The target is a TusA-related sulfurtransferase from Rhodospirillales, possibly a single domain of it.

Target sequence: MNHDKPDQSQADYFLDITSDVCPMTYVRTRLLLEQMIPGQIAEIRLMGAEPLANVPIAVHDAGHEVLDLAPEPDSGADGPHRLTVRRGNSA

Starting nanobody, numbered sequentially along the chain: EVQLVESGGGLVQPGGSLRLSCTASGMIFRIILTGWYRQAPGNQRELAATITGDGVPAYADSVKGRFTISRDKNTVYLQMNSLKPEDTAVYYCHLLAPDSGGRNSIYWGQGTQVTVSS

In silico complex, binder last:
Amino acid sequence: MNHDKPDQSQADYFLDITSDVCPMTYVRTRLLLEQMIPGQIAEIRLMGAEPLANVPIAVHDAGHEVLDLAPEPDSGADGPHRLTVRRGNSA
Amino acid sequence: EVQLVESGGGLVQPGGSLRLSCTASGMIFRIILTGWYRQAPGNQRELAATITGDGVPAYADSVKGRFTISRDKNTVYLQMNSLKPEDTAVYYCHLLAPDSGGRNSIYWGQGTQVTVSS
Repeated sequence: MNHDKPDQSQADYFLDITSDVCPMTYVRTRLLLEQMIPGQIAEIRLMGAEPLANVPIAVHDAGHEVLDLAPEPDSGADGPHRLTVRRGNSA
Repeated sequence: EVQLVESGGGLVQPGGSLRLSCTASGMIFRIILTGWYRQAPGNQRELAATITGDGVPAYADSVKGRFTISRDKNTVYLQMNSLKPEDTAVYYCHLLAPDSGGRNSIYWGQGTQVTVSS
């Protein structure tokens, strides 16, 4: 499924997994990263305790670089976050 | 090199409390994510609690209302109340933060055993 690209995105790709549940949160993220060229940047919108903790760890363990994780500016404490990832060379 | 030092584990009866702590040594410029995972024998490592650099906590459903995560500078704490035998596990502190070269990396503690048994 194609996801919205934000107007202000500096990323090469955007993926919204806020409606997914484990394991699809990581599966969709991994599939996106595998299609990217090393060095390209993905911005991943995610929400919920388990994706927020697990997805950054999983992408790092797969050889990608976590550049940032921050809450969206107008969200509450449990609201969406943006995870920024650089596609690694060995993934 | 960042190293994580965990403490506070031990043996406790059901209904008891423990407080885990984890202190990051070394220079830490920005913490992105830190918290606790746990692993019982024969199981995969699972989330217990995390807190973002902005102070947003997140909890696994199995511990909500009983565990509280907090952070003071380079130390993260896990207050564990109303402990159950099912909470028995090795608890691992983790940290997502820049290394000496400025690249964000994940660091893991060596783990501390928590045993809840009568």

All structures and effects described here are computed, and none rests on a binding measurement.

Trial 1 introduces I32→L in the binder's CDR1, with R103→E and S105→A in CDR3. Predicted affinity falls relative to the starting design. R103 lies against the target's E65, so a glutamate here brings like charges together, the likeliest cause of the loss. L32 packs against the target's D68, which I32 only grazes, and the neighbouring L33 gains contact with target L69. Position 105 remains marginal to the target's H60. The starting design stays as the reference, the best design so far.

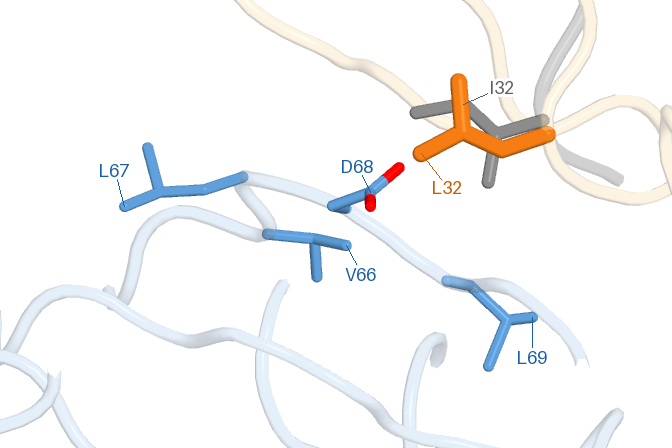
I32→L beside target V66, L67, D68 and L69, with the old side chain in gray, the new one in orange and target residues in blue. These views use one predicted model apiece and draw its polar contacts as dashes; the description keeps to bonds found in a majority of the models.

Trial 2 combines A58→I in CDR2 with N104→S and I106→L in CDR3. The variant is predicted to bind much more tightly. A58 touches only A49 of the target helix, whereas the longer isoleucine also reaches L52. N104 hydrogen-bonds to the backbone of target V66 and L67. The smaller serine keeps the V66 bond, packs against that residue, and adds hydrogen bonds to the target's H60 and E65, including one from its own backbone to E65. L106 retains target H60 but loses I57.

In the binder's CDR1, R30 now bonds to the backbone of target L67, while I32 and L33 pack against target V66 and L69, respectively. The serine network and the added hydrophobic contact are both plausible sources of the gain, though their shares cannot be separated. All three mutations enter the reference.

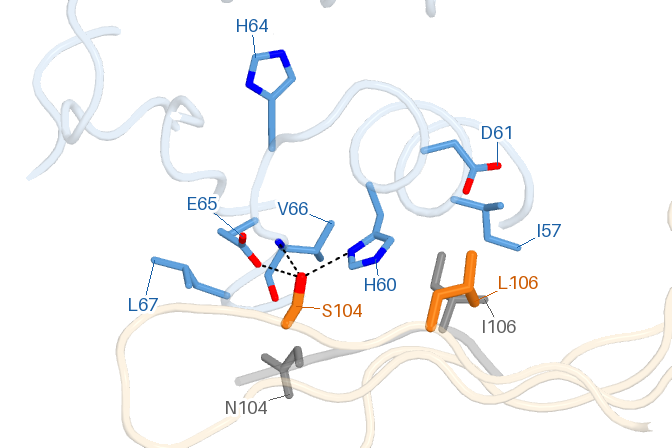
N104→S and I106→L with target I57, H60, E65, V66 and L67.

Trial 3 makes I32→V, P98→R and S104→Y, and predicted binding is greatly reduced. Tyrosine packs on target V66 and L67 and bonds to the L67 backbone, but gives up the serine's bonds to H60, E65 and V66. The shorter V32 keeps target L69 while losing V66 and D68, and R98 in CDR3 finds no stable partner. The binder's R30, G102 and R103 also lose contacts with the target's strands. This suggests that a bulky ring at 104 displaces the loop, although the other mutations may contribute.

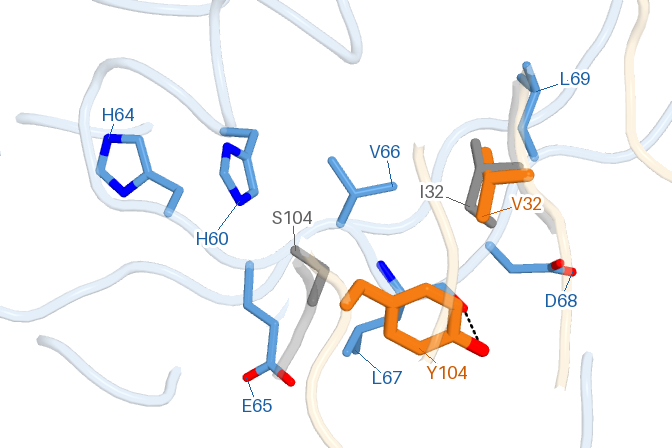
S104→Y and I32→V near target H60 and residues E65 to L69.

Trial 4 tests L33→R, I58→L and P98→R. The design ranks far worse, and no reliable complex is modelled. In the reference, L33 sits against the target's P56 and L69, a nonpolar patch that offers little to a charged arginine. Leucine at 58 preserves hydrophobicity but changes the branching presented to target A49 and L52, and position 98 is peripheral. L33→R is the chemical suspect, but it is not isolated.

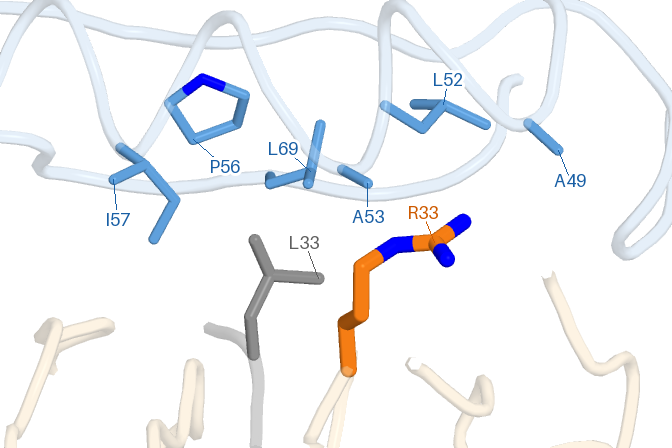
L33→R among target L52, A53, P56, I57 and L69.

In trial 5, V56→A and I58→Y in CDR2 accompany L96→I in CDR3. Predicted binding is much weaker. A56 still touches target A77, and Y58 still covers A49 and L52. I96 keeps target P56 and V66 but exchanges H60 for I57. The clearer losses lie further along CDR3, where G102 no longer bonds to target R86, and both R103's packing and an S104 hydrogen bond to target E65 disappear. A larger ring at 58 or altered branching at 96 may shift the binder enough to loosen this loop.

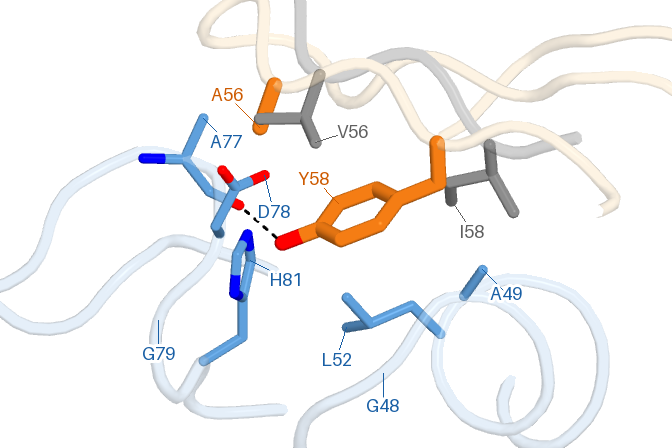
I58→Y and V56→A with target A49, L52, A77 and H81.

Trial 6 makes the single CDR2 mutation D54→S, and predicted affinity rises. The aspartate packs against the target's P71, whereas the serine scarcely reaches it, so no added contact explains the gain. One possibility is that a carboxylate is costly to desolvate against a proline ring, which cannot compensate its charge. S54 is carried forward into the reference.

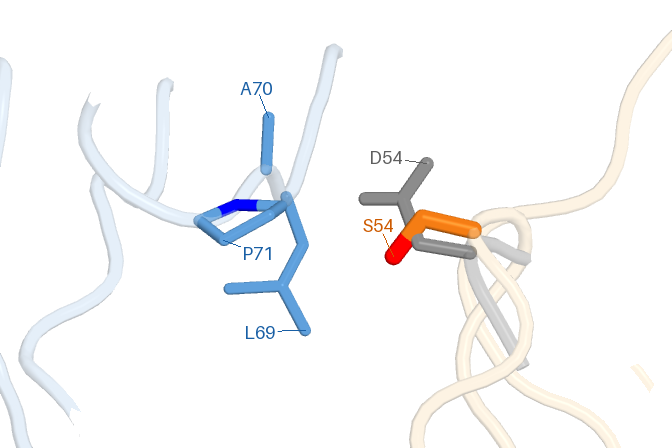
D54→S beside target L69, A70 and P71.

Trial 7 tests L33→M alone. Predicted binding is essentially unchanged. Methionine keeps the contact with target P56 and trades L69 on the strand for A53 on the helix. The patch appears to accept either aliphatic side chain, and the reference retains leucine.

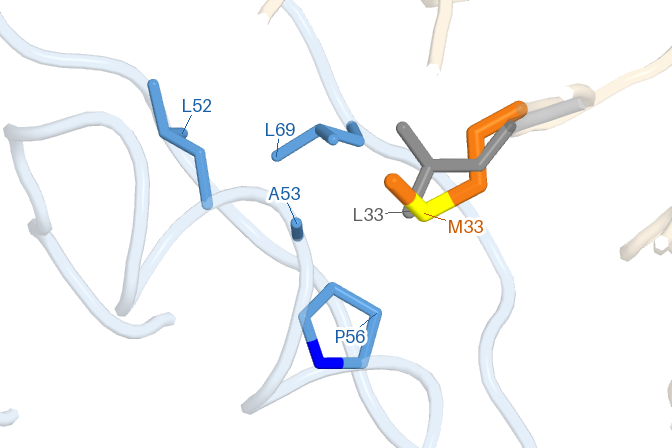
L33→M among target L52, A53, P56 and L69.

Trial 8 brings together A97→T, P98→V and R103→K, all in CDR3. Predicted binding is improved. P98 only brushes target V66 and L67, while valine packs against L67, a contact that the binder's I32 loses at the same time. K103 keeps the positive charge but lies only loosely near target E65 and R86. Position 97 has no lasting target contact before or after. The valine's packing or a change in loop shape from removing proline could account for the gain. The three mutations join the reference together.

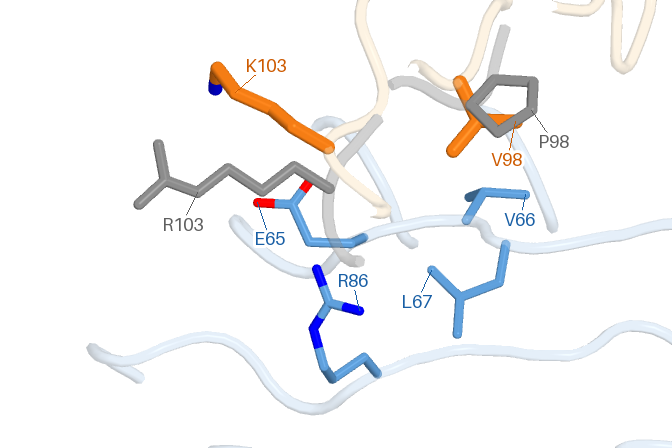
R103→K and P98→V with target E65, V66, L67 and R86.

Trial 9 applies Y59→H in CDR2 with G102→R and S104→L in CDR3. Predicted affinity falls sharply, and the model finds no dependable binding mode. Leucine lacks the hydroxyl that suits S104 to the polar site at target H60 and E65. G102 bonds through its backbone to target R86, so arginine would both restrict the loop and bring a positive charge near another. Y59 has only slight contact with target A49, making the CDR3 mutations the more probable causes.

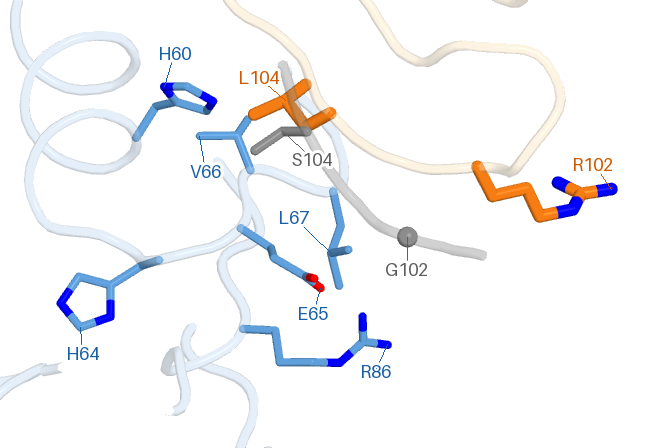
S104→L and G102→R near target H60, E65, V66 and R86.

Trial 10 combines V56→I, H94→L and K103→N, and the variant ranks about level with the reference. I56 keeps target A77 but loses H81. L94, at the base of CDR3, packs on target I57 as the histidine does, and N103 is as peripheral as the lysine. Elsewhere, the binder's L33 moves from target P56 and L69 to I57, T50 loses target A53, and L106 gains a backbone hydrogen bond to target H60. These exchanges seem to balance, and none of the mutations is kept.

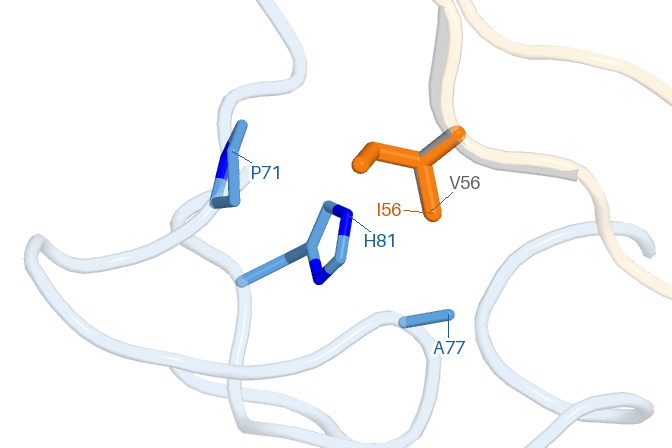
V56→I beside target P71, A77 and H81.

Trial 11 makes V98→T, with no appreciable change in predicted affinity. Threonine has nearly the shape of valine and still packs on target L67. It adds a hydrogen bond to the backbone of target V66, and the binder's I32 gains contact with target L69. The new bond may only repay the cost of removing water from the hydroxyl. Valine stays.

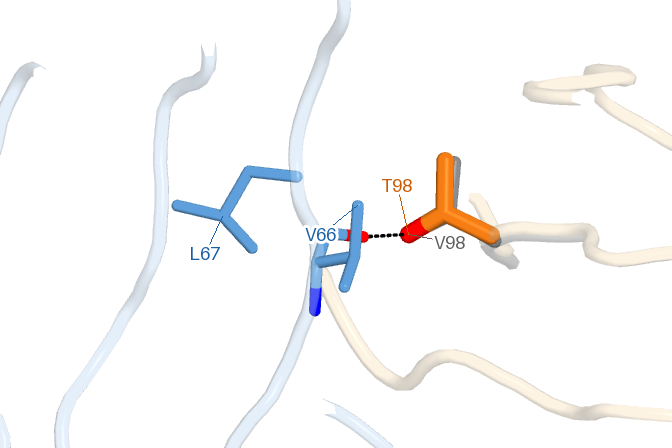
V98→T beside target V66 and L67.

Trial 12 introduces L33→F, G102→K and S104→Y. The design is predicted to bind far more weakly and cannot be placed on the target with confidence. Phenylalanine may crowd the space that L33 fills at target P56 and L69, and lysine puts a positive charge near target R86. Tyrosine at 104, shared with trial 3, again seems too large for the serine's site at target H60 and E65.

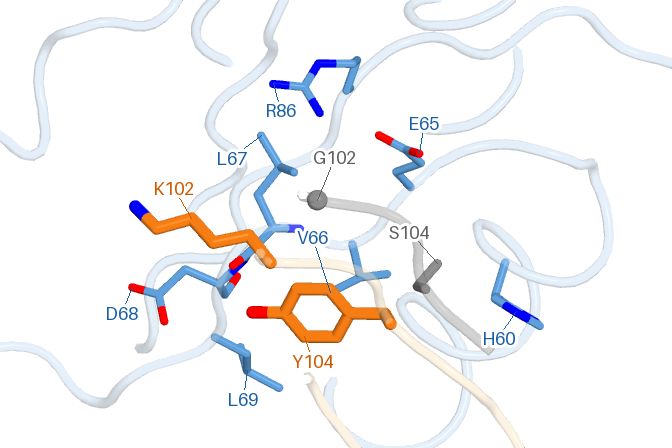
S104→Y and G102→K near target H60, E65, V66, L67 and R86.

With L33→S, S104→P and L106→P, trial 13 ranks far worse. The modelled complex is too uncertain to give new contacts. Serine would leave the nonpolar patch at target P56 and L69 poorly covered. Proline at 104 removes both the hydroxyl and the backbone NH available for hydrogen bonding, while proline at 106 replaces a leucine packed against target I57 and H60. The prolines may also distort CDR3.

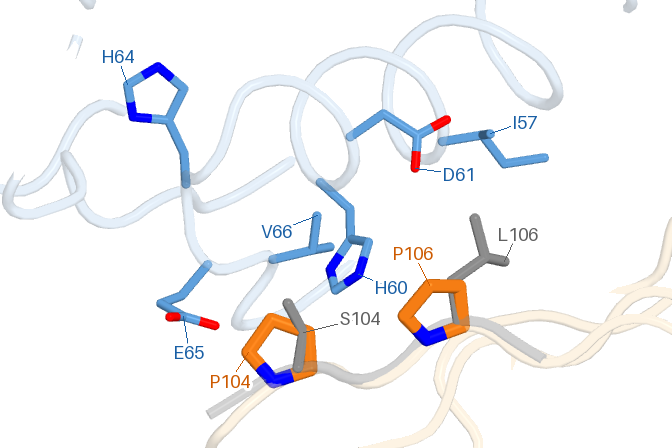
S104→P and L106→P, laid onto the reference pose, with target I57, H60, E65 and V66.

Trial 14 pairs T50→L and I58→P in CDR2 with S104→Y. Predicted binding is strongly reduced, with no well-defined pose. T50 rests on the target's small A53, where leucine may lack room. Proline at 58 shortens the side chain that reaches target A49 and L52 and could disturb the binder's own backbone. S104→Y is also present, so the result says little about either CDR2 mutation alone.

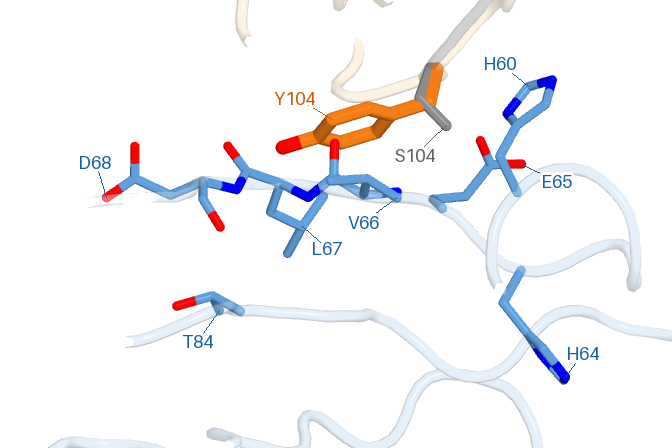
S104→Y, laid onto the reference pose, near target H60, E65, V66 and L67.

Trial 15 tests T50→Y, L96→F and S104→M. Predicted affinity drops steeply, and again no credible complex emerges. All three mutations enlarge a side chain that already touches the target: T50 meets A53, L96 fits among P56, H60 and V66, and S104 lies against E65 and V66. Crowding is a reasonable inference, compounded by the loss of the serine hydroxyl.

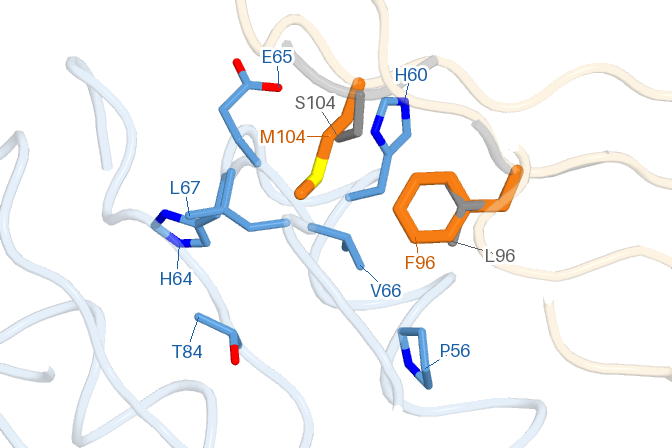
S104→M and L96→F, laid onto the reference pose, with target P56, H60, E65 and V66.

Trial 16 isolates K103→N and leaves predicted binding about the same. Both side chains make only glancing contact with target E65 and R86. A positive charge therefore seems dispensable here, consistent with trial 1 suffering from an added negative charge. The reference keeps lysine.

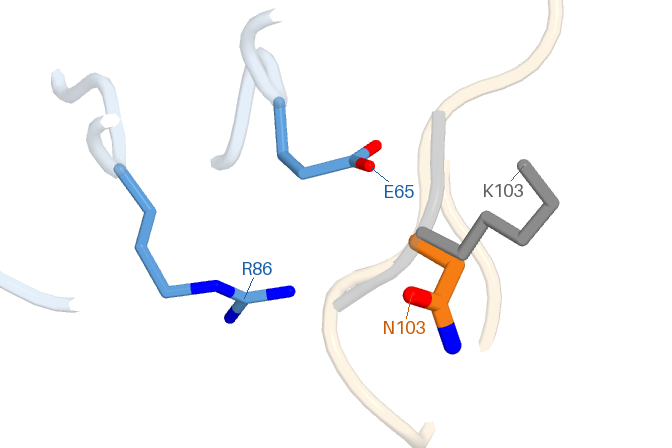
K103→N beside target E65 and R86.

Trial 17 makes I32→L alone, and predicted affinity holds steady. Leucine packs against target V66 and D68 just as isoleucine does, so it is not adopted. Although the background differs, this supports the view that I32→L was not the main liability in trial 1.

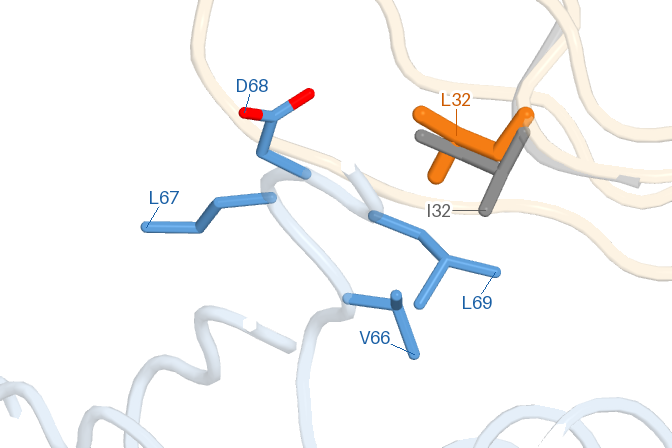
I32→L beside target V66, L67, D68 and L69.

Trial 18 tests T52→L in CDR2. The variant ranks much the same as the reference. Threonine only skims target L69 and H81, whereas leucine packs against L69. However, the binder's L33 loses that same partner and T50 loses target A53, so packing appears to be redistributed without net benefit. Threonine is retained.

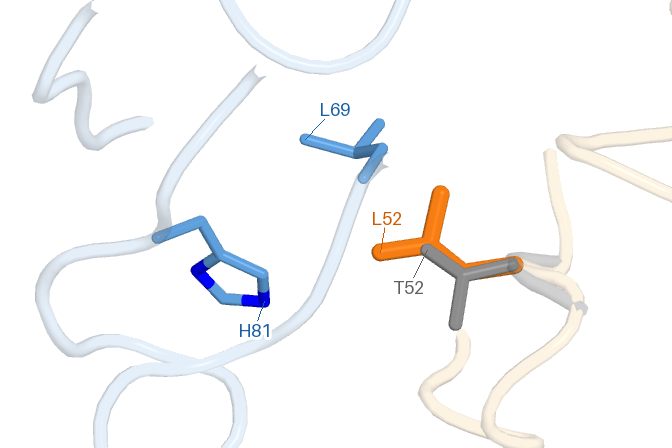
T52→L beside target L69 and H81.

Trial 19 combines I32→V, G101→N and S104→W. Predicted binding is far weaker, and no trustworthy pose is obtained. Valine shortens a side chain that packs on target V66 and D68, and asparagine replaces a flexible glycine at the fringe of target R86. Tryptophan is probably the greatest obstacle, since its large ring system is unlikely to fit where serine bonds to target H60, E65 and V66.

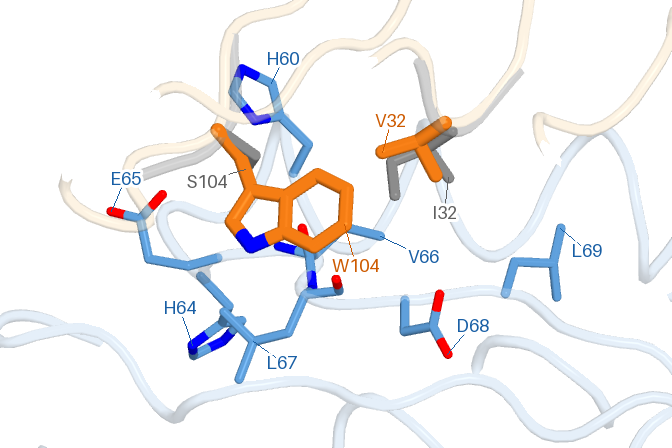
S104→W and I32→V, laid onto the reference pose, near target H60, E65, V66 and D68.

The best design overall is the reference established in trial 8, carrying D54→S, A58→I, A97→T, P98→V, R103→K, N104→S and I106→L. It is predicted to bind much more tightly than the starting nanobody, and its interface is modelled with confidence.

Final sequence: EVQLVESGGGLVQPGGSLRLSCTASGMIFRIILTGWYRQAPGNQRELAATITGSGVPIYADSVKGRFTISRDKNTVYLQMNSLKPEDTAVYYCHLLTVDSGGKSSLYWGQGTQVTVSS

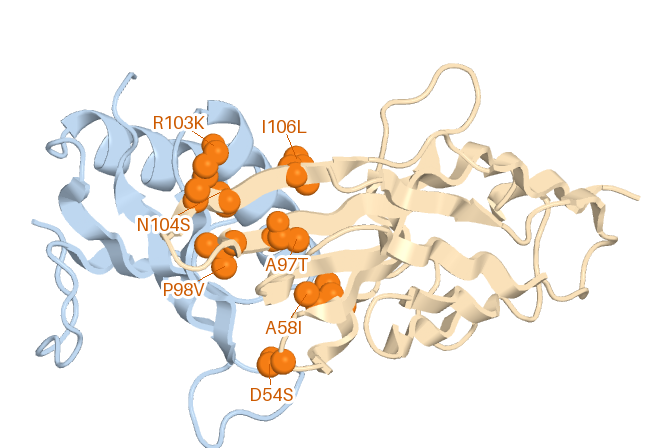
The final complex, with the target in pale blue, the binder in pale orange and side chains that differ from the start as orange spheres.

The predictions favor a binder that covers the target's helix from A49 to H60 with closely fitted, mostly nonpolar side chains and hydrogen-bonds to the strand from E65 to L69. On the helix, binder I58 meets A49 and L52, L47 and T50 meet A53, and H94, L106 and W108 gather around I57. Framework Y37 adds hydrogen bonds to target N54 and the A53 backbone. Binder L33 and L96 span helix and strand, and methionine serves as well as leucine at 33.

Along the strand, the predictions favor a small polar residue at 104, where serine engages target H60, E65 and V66. Every later replacement there ranks far worse, although each comes with other mutations. Binder R30 forms a salt bridge with target D68 and bonds to the L67 backbone, and the backbone of G102 bonds to target R86. Isoleucine or leucine suits 32, valine or threonine suits 98, and serine is preferred to aspartate at 54.

The clearest features to avoid are bulk or proline at 104 and a negative charge at 103, beside target E65. With less certainty, the predictions also disfavor positive side chains at 102, arginine or serine at 33, and aromatic rings at the fitted positions 33, 50, 58 and 96. An extra contact alone, as at 52 or 98, does not ensure higher predicted affinity.